# Shaping a nanobody against a YdhG-like protein

The target is a YdhG-like domain-containing protein from Bifidobacterium, possibly shown here as just one domain.

Target sequence: MGGEPWGSGEDDAAGWRFAVSDTVRLREQCGRAKPERIPIGLEQHMAKFANVEEYLDSIADGRHRAEFKELLDWVHATWPQLVCEVKWNQPMFMDHGTFIIGFTALTNHVTVGSEPRAFEHAMPLIEQQHLKRGKKTFQIPYGRSDAWKVLEQIIEFTIADKRDVQTFWDQRRPEC

The binder is a nanobody (VHH) of 112 residues.

Starting sequence: EVQLVESGGGLVQAGGSLRLSCVASGIIYSDSALAWYRQPPGNERDWVATIRSDITGYADSVKGRFTVSRDNAKNTLYLQMNSLEPEDTATYYCWDTNSRIWGQGTLVTVSS

A model of the two together, with the target as the first chain:
Amino acid sequence: MGGEPWGSGEDDAAGWRFAVSDTVRLREQCGRAKPERIPIGLEQHMAKFANVEEYLDSIADGRHRAEFKELLDWVHATWPQLVCEVKWNQPMFMDHGTFIIGFTALTNHVTVGSEPRAFEHAMPLIEQQHLKRGKKTFQIPYGRSDAWKVLEQIIEFTIADKRDVQTFWDQRRPEC
Amino acid sequence: EVQLVESGGGLVQAGGSLRLSCVASGIIYSDSALAWYRQPPGNERDWVATIRSDITGYADSVKGRFTVSRDNAKNTLYLQMNSLEPEDTATYYCWDTNSRIWGQGTLVTVSS
């Protein structure tokens, strides 16, 4: 995977935009519409990867592939209840069927996706760690595993916050 | 200060079984994640299994064959390995999520 695989905007890797589409629809129930589009990639792309191992094999740079694998392994080792599957062409971790956190390996960084409550919760630490961010995602460059403490904050917050959520996306907070 | 000591490694025939132990000294919280990793010769360290409280997790390559458990009274983490295959050959390490301390490792060699 030698370049940006999808999309062109700061928040708009096609896989990540697709992954949050249900969250956008839930917010519109409160009468406020976000300008975010349904991801383009679903219509044109079948699943490219049957599993996480195939996803890892697609990362061309051997050092980046090893670091991305180490990241996924670290999440499994720290929170054993989480299940990792490739959804919308990216690894995603779930707890009891609900989304917790997602990762996309790009050429020079890992893009991290989280839901709005978790993203807002982690924002001070994201900025303290000097990580580039968009509206719904942030980036951890390869070689910055010291910044994985941001992931710890997001994962622990989200596990607790979504303990009773039974849907894949958080639908509890219609925008009002 | 936490120290972790693995034991129970050795040479075993394919299809055989082995039980690894990891004895912790110092404070290990009951809700800490304790994990087994392995490093095959010439390769990177891979996650194998984790236990946190009563919750366990396993790498796909070992599901159904390996069982992780802990004895809080003995401050000991176990890995029961069954139906061993040559690709299970590795140095096995235990790891504590809270202290982020690794043990020294115990070598497991599975011969065909």
């Amino acid at each position: 995977m030698g370049g940006e695989p999808w999309g062109s905007g700061e928040d708009d890797a096609a896989g990540w935009r697709f992954a949050v589409s249900d969250t956008v629809r839930l917010r519109e129930q409160c009468g406020r519409a976000k300008p975010e589009r349904i991801p383009i990639g679903l219509e044109q792309h079948m699943a490219k990867f049957a599993n996480v191992e195939e996803y890892l094999d697609s990362i061309a740079d051997g050092r980046h592939r090893a670091e991305f694998k180490e990241l996924l392994d670290w999440v499994h080792a720290t929170w054993p209840q989480l299940v990792c599957e490739v959804k919308w062409n990216q690894p995603m971790f779930m707890d009891h069927g609900t989304f917790i956190i997602g990762f996309t390996a790009l050429t020079n960084h890992v893009t991290v996706g989280s839901e709005p409550r978790a993203f807002e919760h982690a924002m001070p630490l994201i900025e303290q760690q000097h990580l580039k961010r968009g509206k719904k995602t942030f980036q951890i460059p390869y070689g910055r595993s010291d910044a994985w403490k941001v992931l710890e904050q997001i994962i622990e917050f989200t596990i607790a916050d979504k303990r009773d959520v039974q849907t894949f996306w958080d639908q509890r907070r219609p925008e009002c | 200060e936490v120290q972790l000591v693995e034991s129970g490694g050795g040479l075993v025939q394919a299809g055989g079984s082995l039980r690894l132990s990891c004895v912790a000294s110092g404070i290990i919280y009951s809700d800490s994640a304790l994990a087994w990793y392995r490093q095959p010769p010439g390769n990177e360290r891979d996650w194998v299994a984790t236990i946190r409280s009563d919750i366990t997790g396993y790498a796909d390559s070992v599901k159904g064959r390996f069982t992780v458990s802990r004895d809080n009274a003995k401050n000991t983490l176990y890995l029961q390995m069954n139906s061993l295959e040559p690709e299970d050959t590795a140095t096995y390490y235990c790891w504590d999520t809270n202290s982020r301390i690794w043990g020294q490792g115990t070598l497991v060699t599975v011969s065909s």

The site on the target comprises the helical residues Ala66, Lys69, Asp73, Trp74, His76, Ala77, Thr78 and Glu152, and the loop residues Trp79, Pro80 and Gln81. Numbering runs sequentially along each chain rather than following an antibody scheme.

Structures and outcomes alike are computed rather than measured, with each change judged by its predicted interface. Every variant is made from the current lead, initially the starting design, and compared with it. Replacements are always in the binder.

## 1. What happens with S53L and T97Y?

Ser53 in CDR2 has no stable contact with the target, and Thr97 in CDR3 only grazes the target's Thr78. The variant scores far below the current lead and cannot be placed reliably. Both new side chains are bulkier and may crowd the interface or disturb their loops, but their effects cannot be separated.

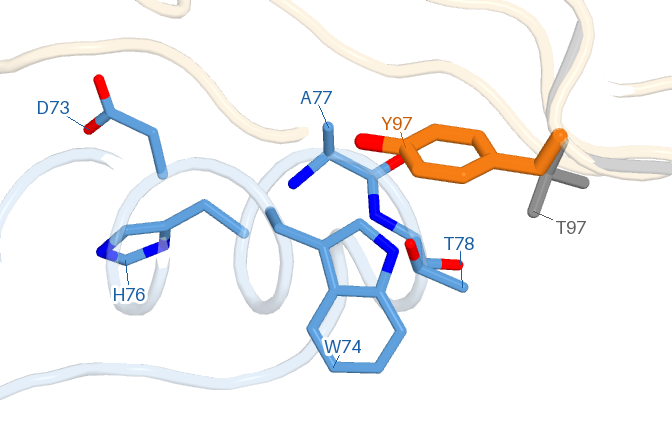
T97Y overlaid on the earlier pose near target Trp74, Ala77 and Thr78, with the old side chain gray, the new one orange and target residues blue. Only one of the repeated predictions is pictured each time, with dashes for its possible hydrogen bonds; the discussion ignores those that don't recur across predictions.

## 2. How does I55L fare?

Ile55 in CDR2 rests against the target's Pro80 and Gln81. With leucine, the design scores below the current lead. Leu55 only brushes those residues. Binder Arg52 gains contact with target Thr78, but the framework loses Glu44's contact with target Ala66 and Trp47's backbone hydrogen bond to target Asp73. Since the two side chains are isomers, isoleucine's branching near the backbone probably fits this loop better.

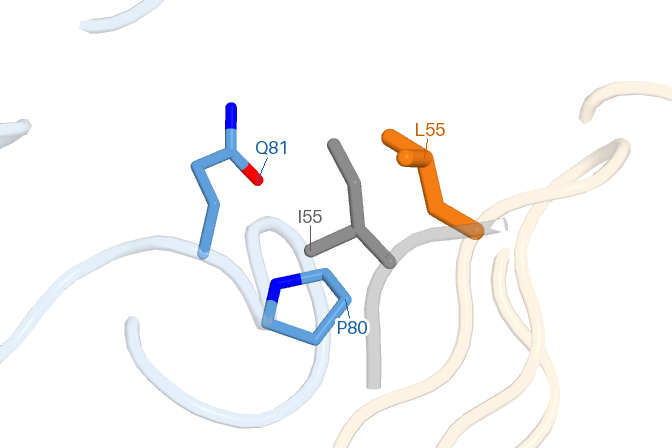
I55L beside target Pro80 and Gln81.

## 3. What do T50S and R52Y do together?

In CDR2, Thr50 hydrogen-bonds to the backbone of target Ala77 and lies against Ala77 and Pro80. Arg52 bonds to the backbone of target Thr78 and also meets Pro80. This pair scores far below the current lead, with no dependable binding mode. Serine keeps the hydroxyl but drops a methyl group, while tyrosine swaps a flexible, charged chain for a rigid ring. Either could spoil the fit.

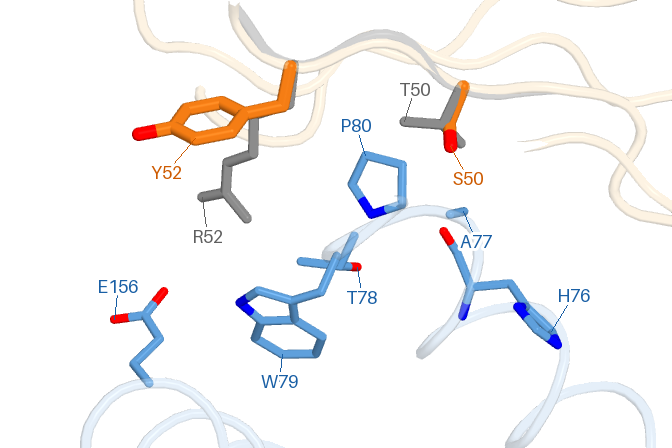
R52Y and T50S overlaid on the earlier pose near target Ala77, Thr78 and Pro80.

## 4. Where do T50I and G57T lead?

Thr50 supplies the hydrogen bond to target Ala77, while Gly57, also in CDR2, lightly touches target Pro80. The result scores far below the current lead, and its position on the target is uncertain. Isoleucine has no hydroxyl for that bond, and threonine may take up space that glycine leaves free.

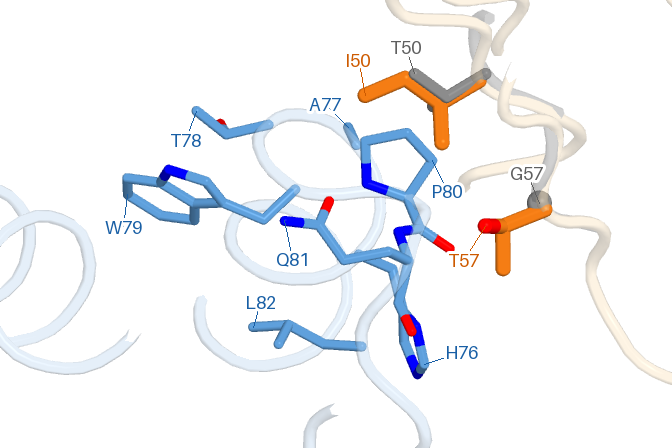
T50I and G57T overlaid on the earlier pose near target Ala77, Pro80 and Gln81.

## 5. What is the effect of T56A with R100E?

Thr56 in CDR2 skims target Pro80, and Arg100 in CDR3 forms a salt bridge with target Glu152. Scoring far below the current lead, the variant finds no reliable placement. The charge reversal is the likelier cause, since it would put one glutamate opposite another, though T56A may contribute.

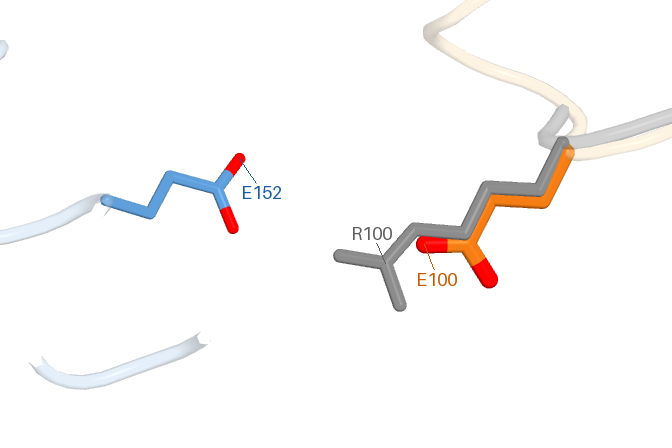
R100E overlaid on the earlier pose near target Glu152.

## 6. How do T50R, I55L and T97Q combine?

Thr50 sits against target Ala77 and Pro80, Ile55 covers Pro80 and Gln81, and Thr97 just reaches Thr78. The combination scores far below the current lead and yields no trustworthy complex. I55L is already unfavorable alone, and arginine may be too long for Thr50's place. Glutamine's part is unknown.

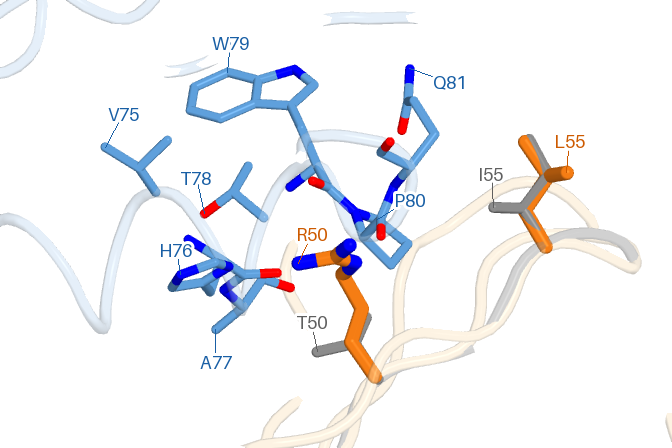
T50R and I55L overlaid on the earlier pose near target Ala77, Pro80 and Gln81.

## 7. What does A33V change?

Ala33 in CDR1 sets its methyl group against target Thr78. Valine here scores far below the current lead, leaving the docking uncertain. With only one replacement involved, the loss belongs to this position: there is probably too little room for two more methyl groups.

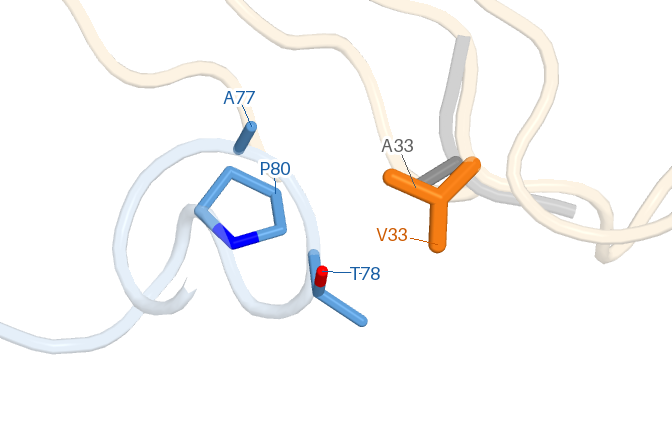
A33V overlaid on the earlier pose near target Ala77, Thr78 and Pro80.

## 8. What follows from R52K?

Arg52 hydrogen-bonds to the backbone of target Thr78 and leans on Pro80. The lysine variant scores far above the current lead and takes its place. Lys52 keeps the Pro80 contact but not the hydrogen bond, so the contacts alone do not explain the gain. A slimmer chain that retains the positive charge may settle more easily beside the target's loop.

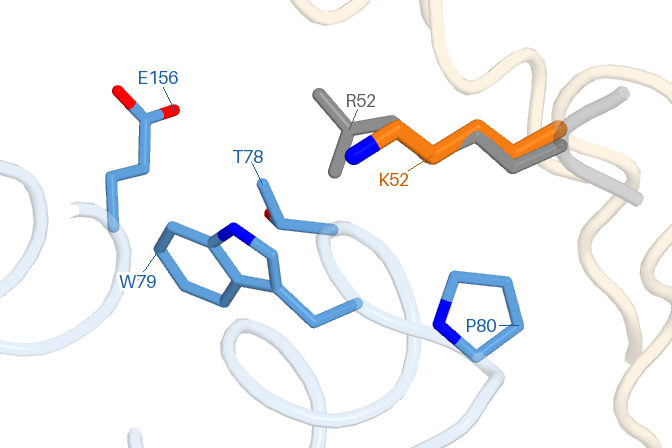
R52K beside target Thr78, Trp79, Pro80 and Glu156.

## 9. What comes of Y29S, S53G and N98D?

Tyr29 in CDR1, Ser53 in CDR2 and Asn98 in CDR3 all lack lasting contact with the target. Together the replacements score above the current lead, and all three are carried forward. The new residues make no stable contact either. An indirect effect on loop shape is possible, but none can be credited individually.

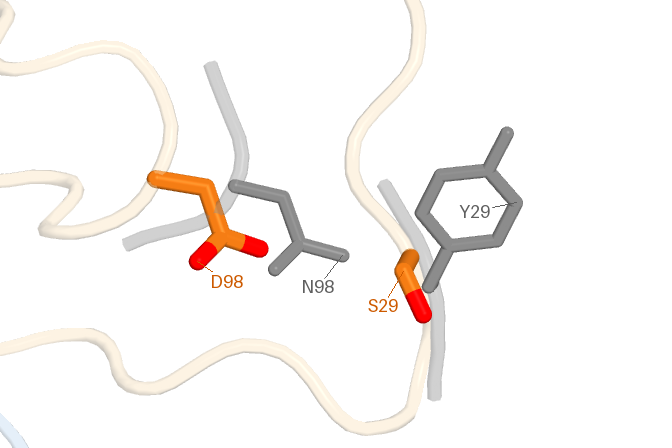
Y29S and N98D, with no target residue close enough to be drawn.

## 10. How does A33N work with T97M?

Ala33 abuts target Thr78, and Thr97 now grazes both Ala77 and Thr78. This variant scores far below the current lead and has no convincing position on the target. Asparagine, like valine, may overfill the space at position 33, although methionine could also be responsible.

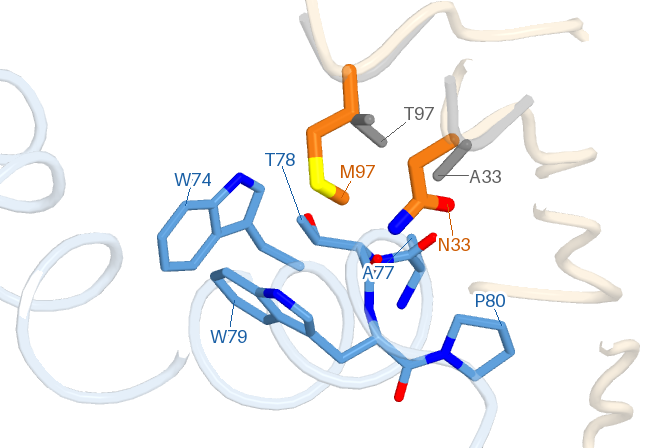
A33N and T97M overlaid on the earlier pose near target Trp74, Ala77 and Thr78.

## 11. What about T97K and R100V?

Within CDR3, Thr97 makes only light contact with target Ala77 and Thr78, while Arg100 holds the salt bridge to Glu152. The pair scores above the current lead and replaces it. Lys97 lies against Thr78 and takes over the bridge to Glu152, while Val100 has no stable contact. Binder Trp95 also regains the contact with target Ala77 that it has in the starting design.

Lysine plausibly does two jobs, covering Thr78 with its hydrocarbon stem and pairing with the acid at its tip. Neither replacement is tested alone, so the gain belongs to both together.

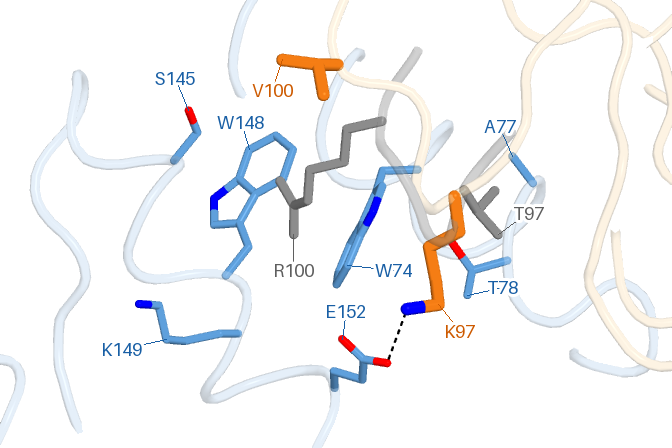
T97K and R100V near target Ala77, Thr78 and Glu152.

## 12. How does the design respond to I55S and G57L?

Ile55 lies across target Pro80 and Gln81, with Gly57 at the edge of Pro80. The design scores far below the current lead, and no reliable arrangement emerges. Serine gives up most of the nonpolar surface that meets the proline ring, and leucine adds bulk where there is no side chain in the lead. Either may account for the drop.

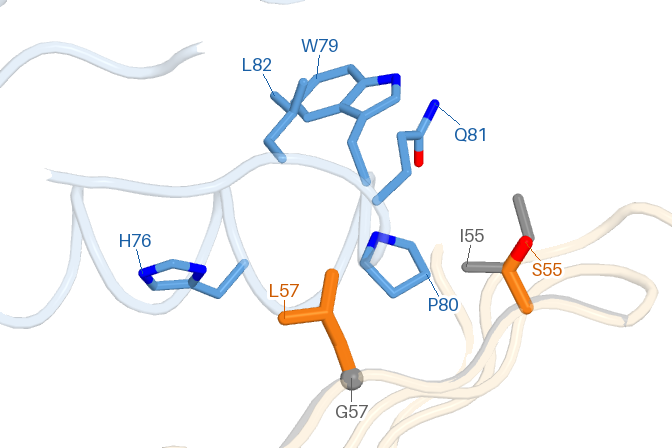
I55S and G57L overlaid on the earlier pose near target Trp79, Pro80 and Gln81.

## 13. What results from A33F, T50I and I55T?

Ala33 meets target Thr78, Thr50 bonds to the Ala77 backbone, and Ile55 contacts Pro80 and Gln81. Changing all three gives a variant that scores far below the current lead and cannot be docked with confidence. Each is a suspect: a large ring in an apparently tight spot, a missing hydroxyl, and a smaller, more polar partner for Pro80.

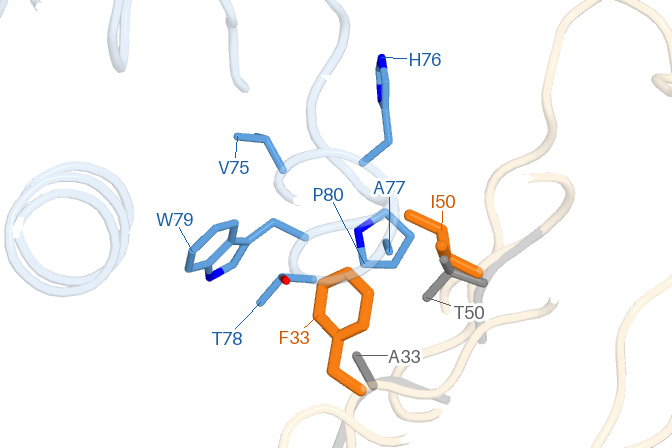
T50I and A33F overlaid on the earlier pose near target Ala77, Thr78 and Pro80.

## 14. How do T50K and K97Y play out?

Thr50 engages target Ala77 and Pro80, while Lys97 covers Thr78 and pairs with Glu152. These replacements score far below the current lead, with the complex left poorly defined. Tyrosine cannot form the salt bridge, and lysine at position 50 is unlikely to reproduce threonine's compact fit.

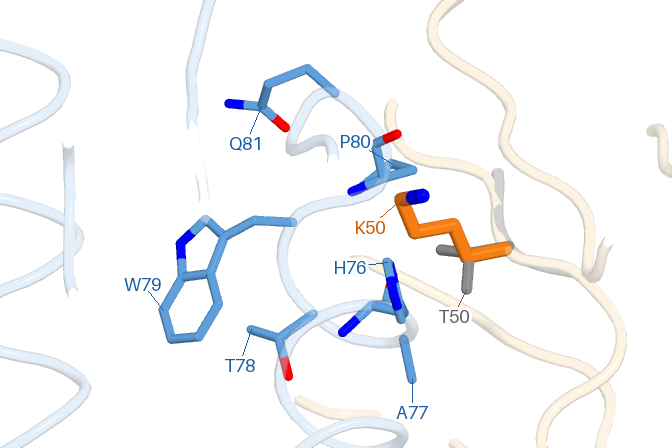
T50K overlaid on the earlier pose near target His76, Ala77 and Pro80.

## 15. What do A33T and G57M bring?

Ala33 presses against target Thr78, and Gly57 skims Pro80. The variant scores far below the current lead, without a credible binding mode. Threonine is branched much like valine and may crowd position 33 in the same way, though the added methionine could matter too.

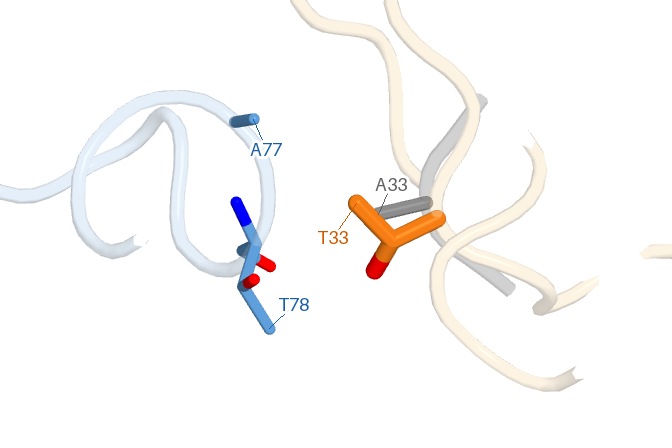
A33T overlaid on the earlier pose near target Ala77 and Thr78.

## 16. What difference does A35I make?

Ala35 in CDR1 only just reaches target Ala77. With isoleucine, the design scores far below the current lead. Ile35 does make fuller contact with Ala77, and binder Lys52 gains a contact with target Trp79 and a salt bridge to Glu156.

However, three framework interactions disappear: Tyr37 with target Ala77, Glu44 with target Ala66, and the salt bridge from Asp46 to target Lys69. The larger side chain probably tilts the nanobody, improving one local contact at the expense of the wider interface.

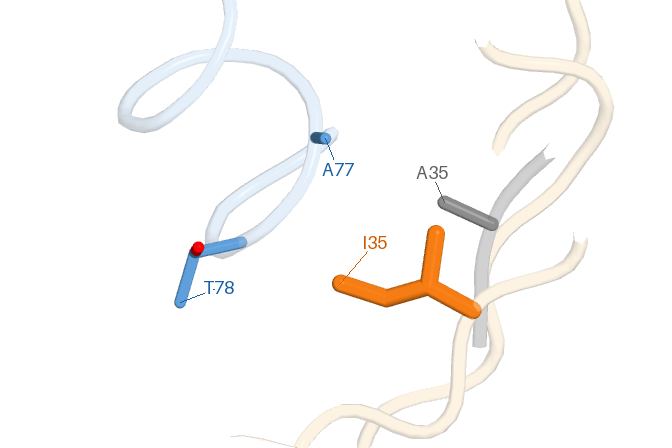
A35I beside target Ala77 and Thr78.

## The best design overall

The best design is variant 11, which carries Y29S, R52K, S53G, T97K, N98D and R100V. It scores far above the starting design, and its interface is predicted with confidence.

Final sequence: EVQLVESGGGLVQAGGSLRLSCVASGIISSDSALAWYRQPPGNERDWVATIKGDITGYADSVKGRFTVSRDNAKNTLYLQMNSLEPEDTATYYCWDKDSVIWGQGTLVTVSS

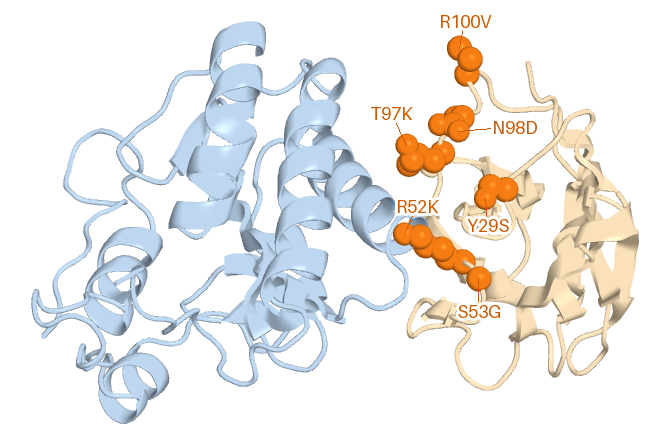
The whole final complex, with the target pale blue, the binder pale orange and side chains that differ from the start as orange spheres.

## What does this target want from a binder?

The predictions favor a close fit around the target's Ala77, Thr78 and Pro80. Binder Tyr37, Trp47 and Trp95 gather aromatic surfaces around Ala77, and Thr50 offers a hydroxyl to its backbone. Alanine is preferred at positions 33 and 35, and glycine is the safest choice at 57. Every change at 50 or 57 appears in a variant that scores far below its lead, though always alongside other replacements.

Against the target's Pro80, the predictions favor lysine over arginine at binder position 52 and isoleucine over leucine at 55. Target Glu152 appears to want a positive partner in CDR3, best supplied here by Lys97 accompanied by Val100. The framework completes the interface, with binder Glu44 on Ala66, Asp46 paired with Lys69 despite lying near the like-charged Asp73, and Trp47 against Asp73 and His76.

The predictions argue against extra bulk facing Ala77 and Thr78, an acidic side chain opposite Glu152, and any new contact that costs the framework its hold on the helix.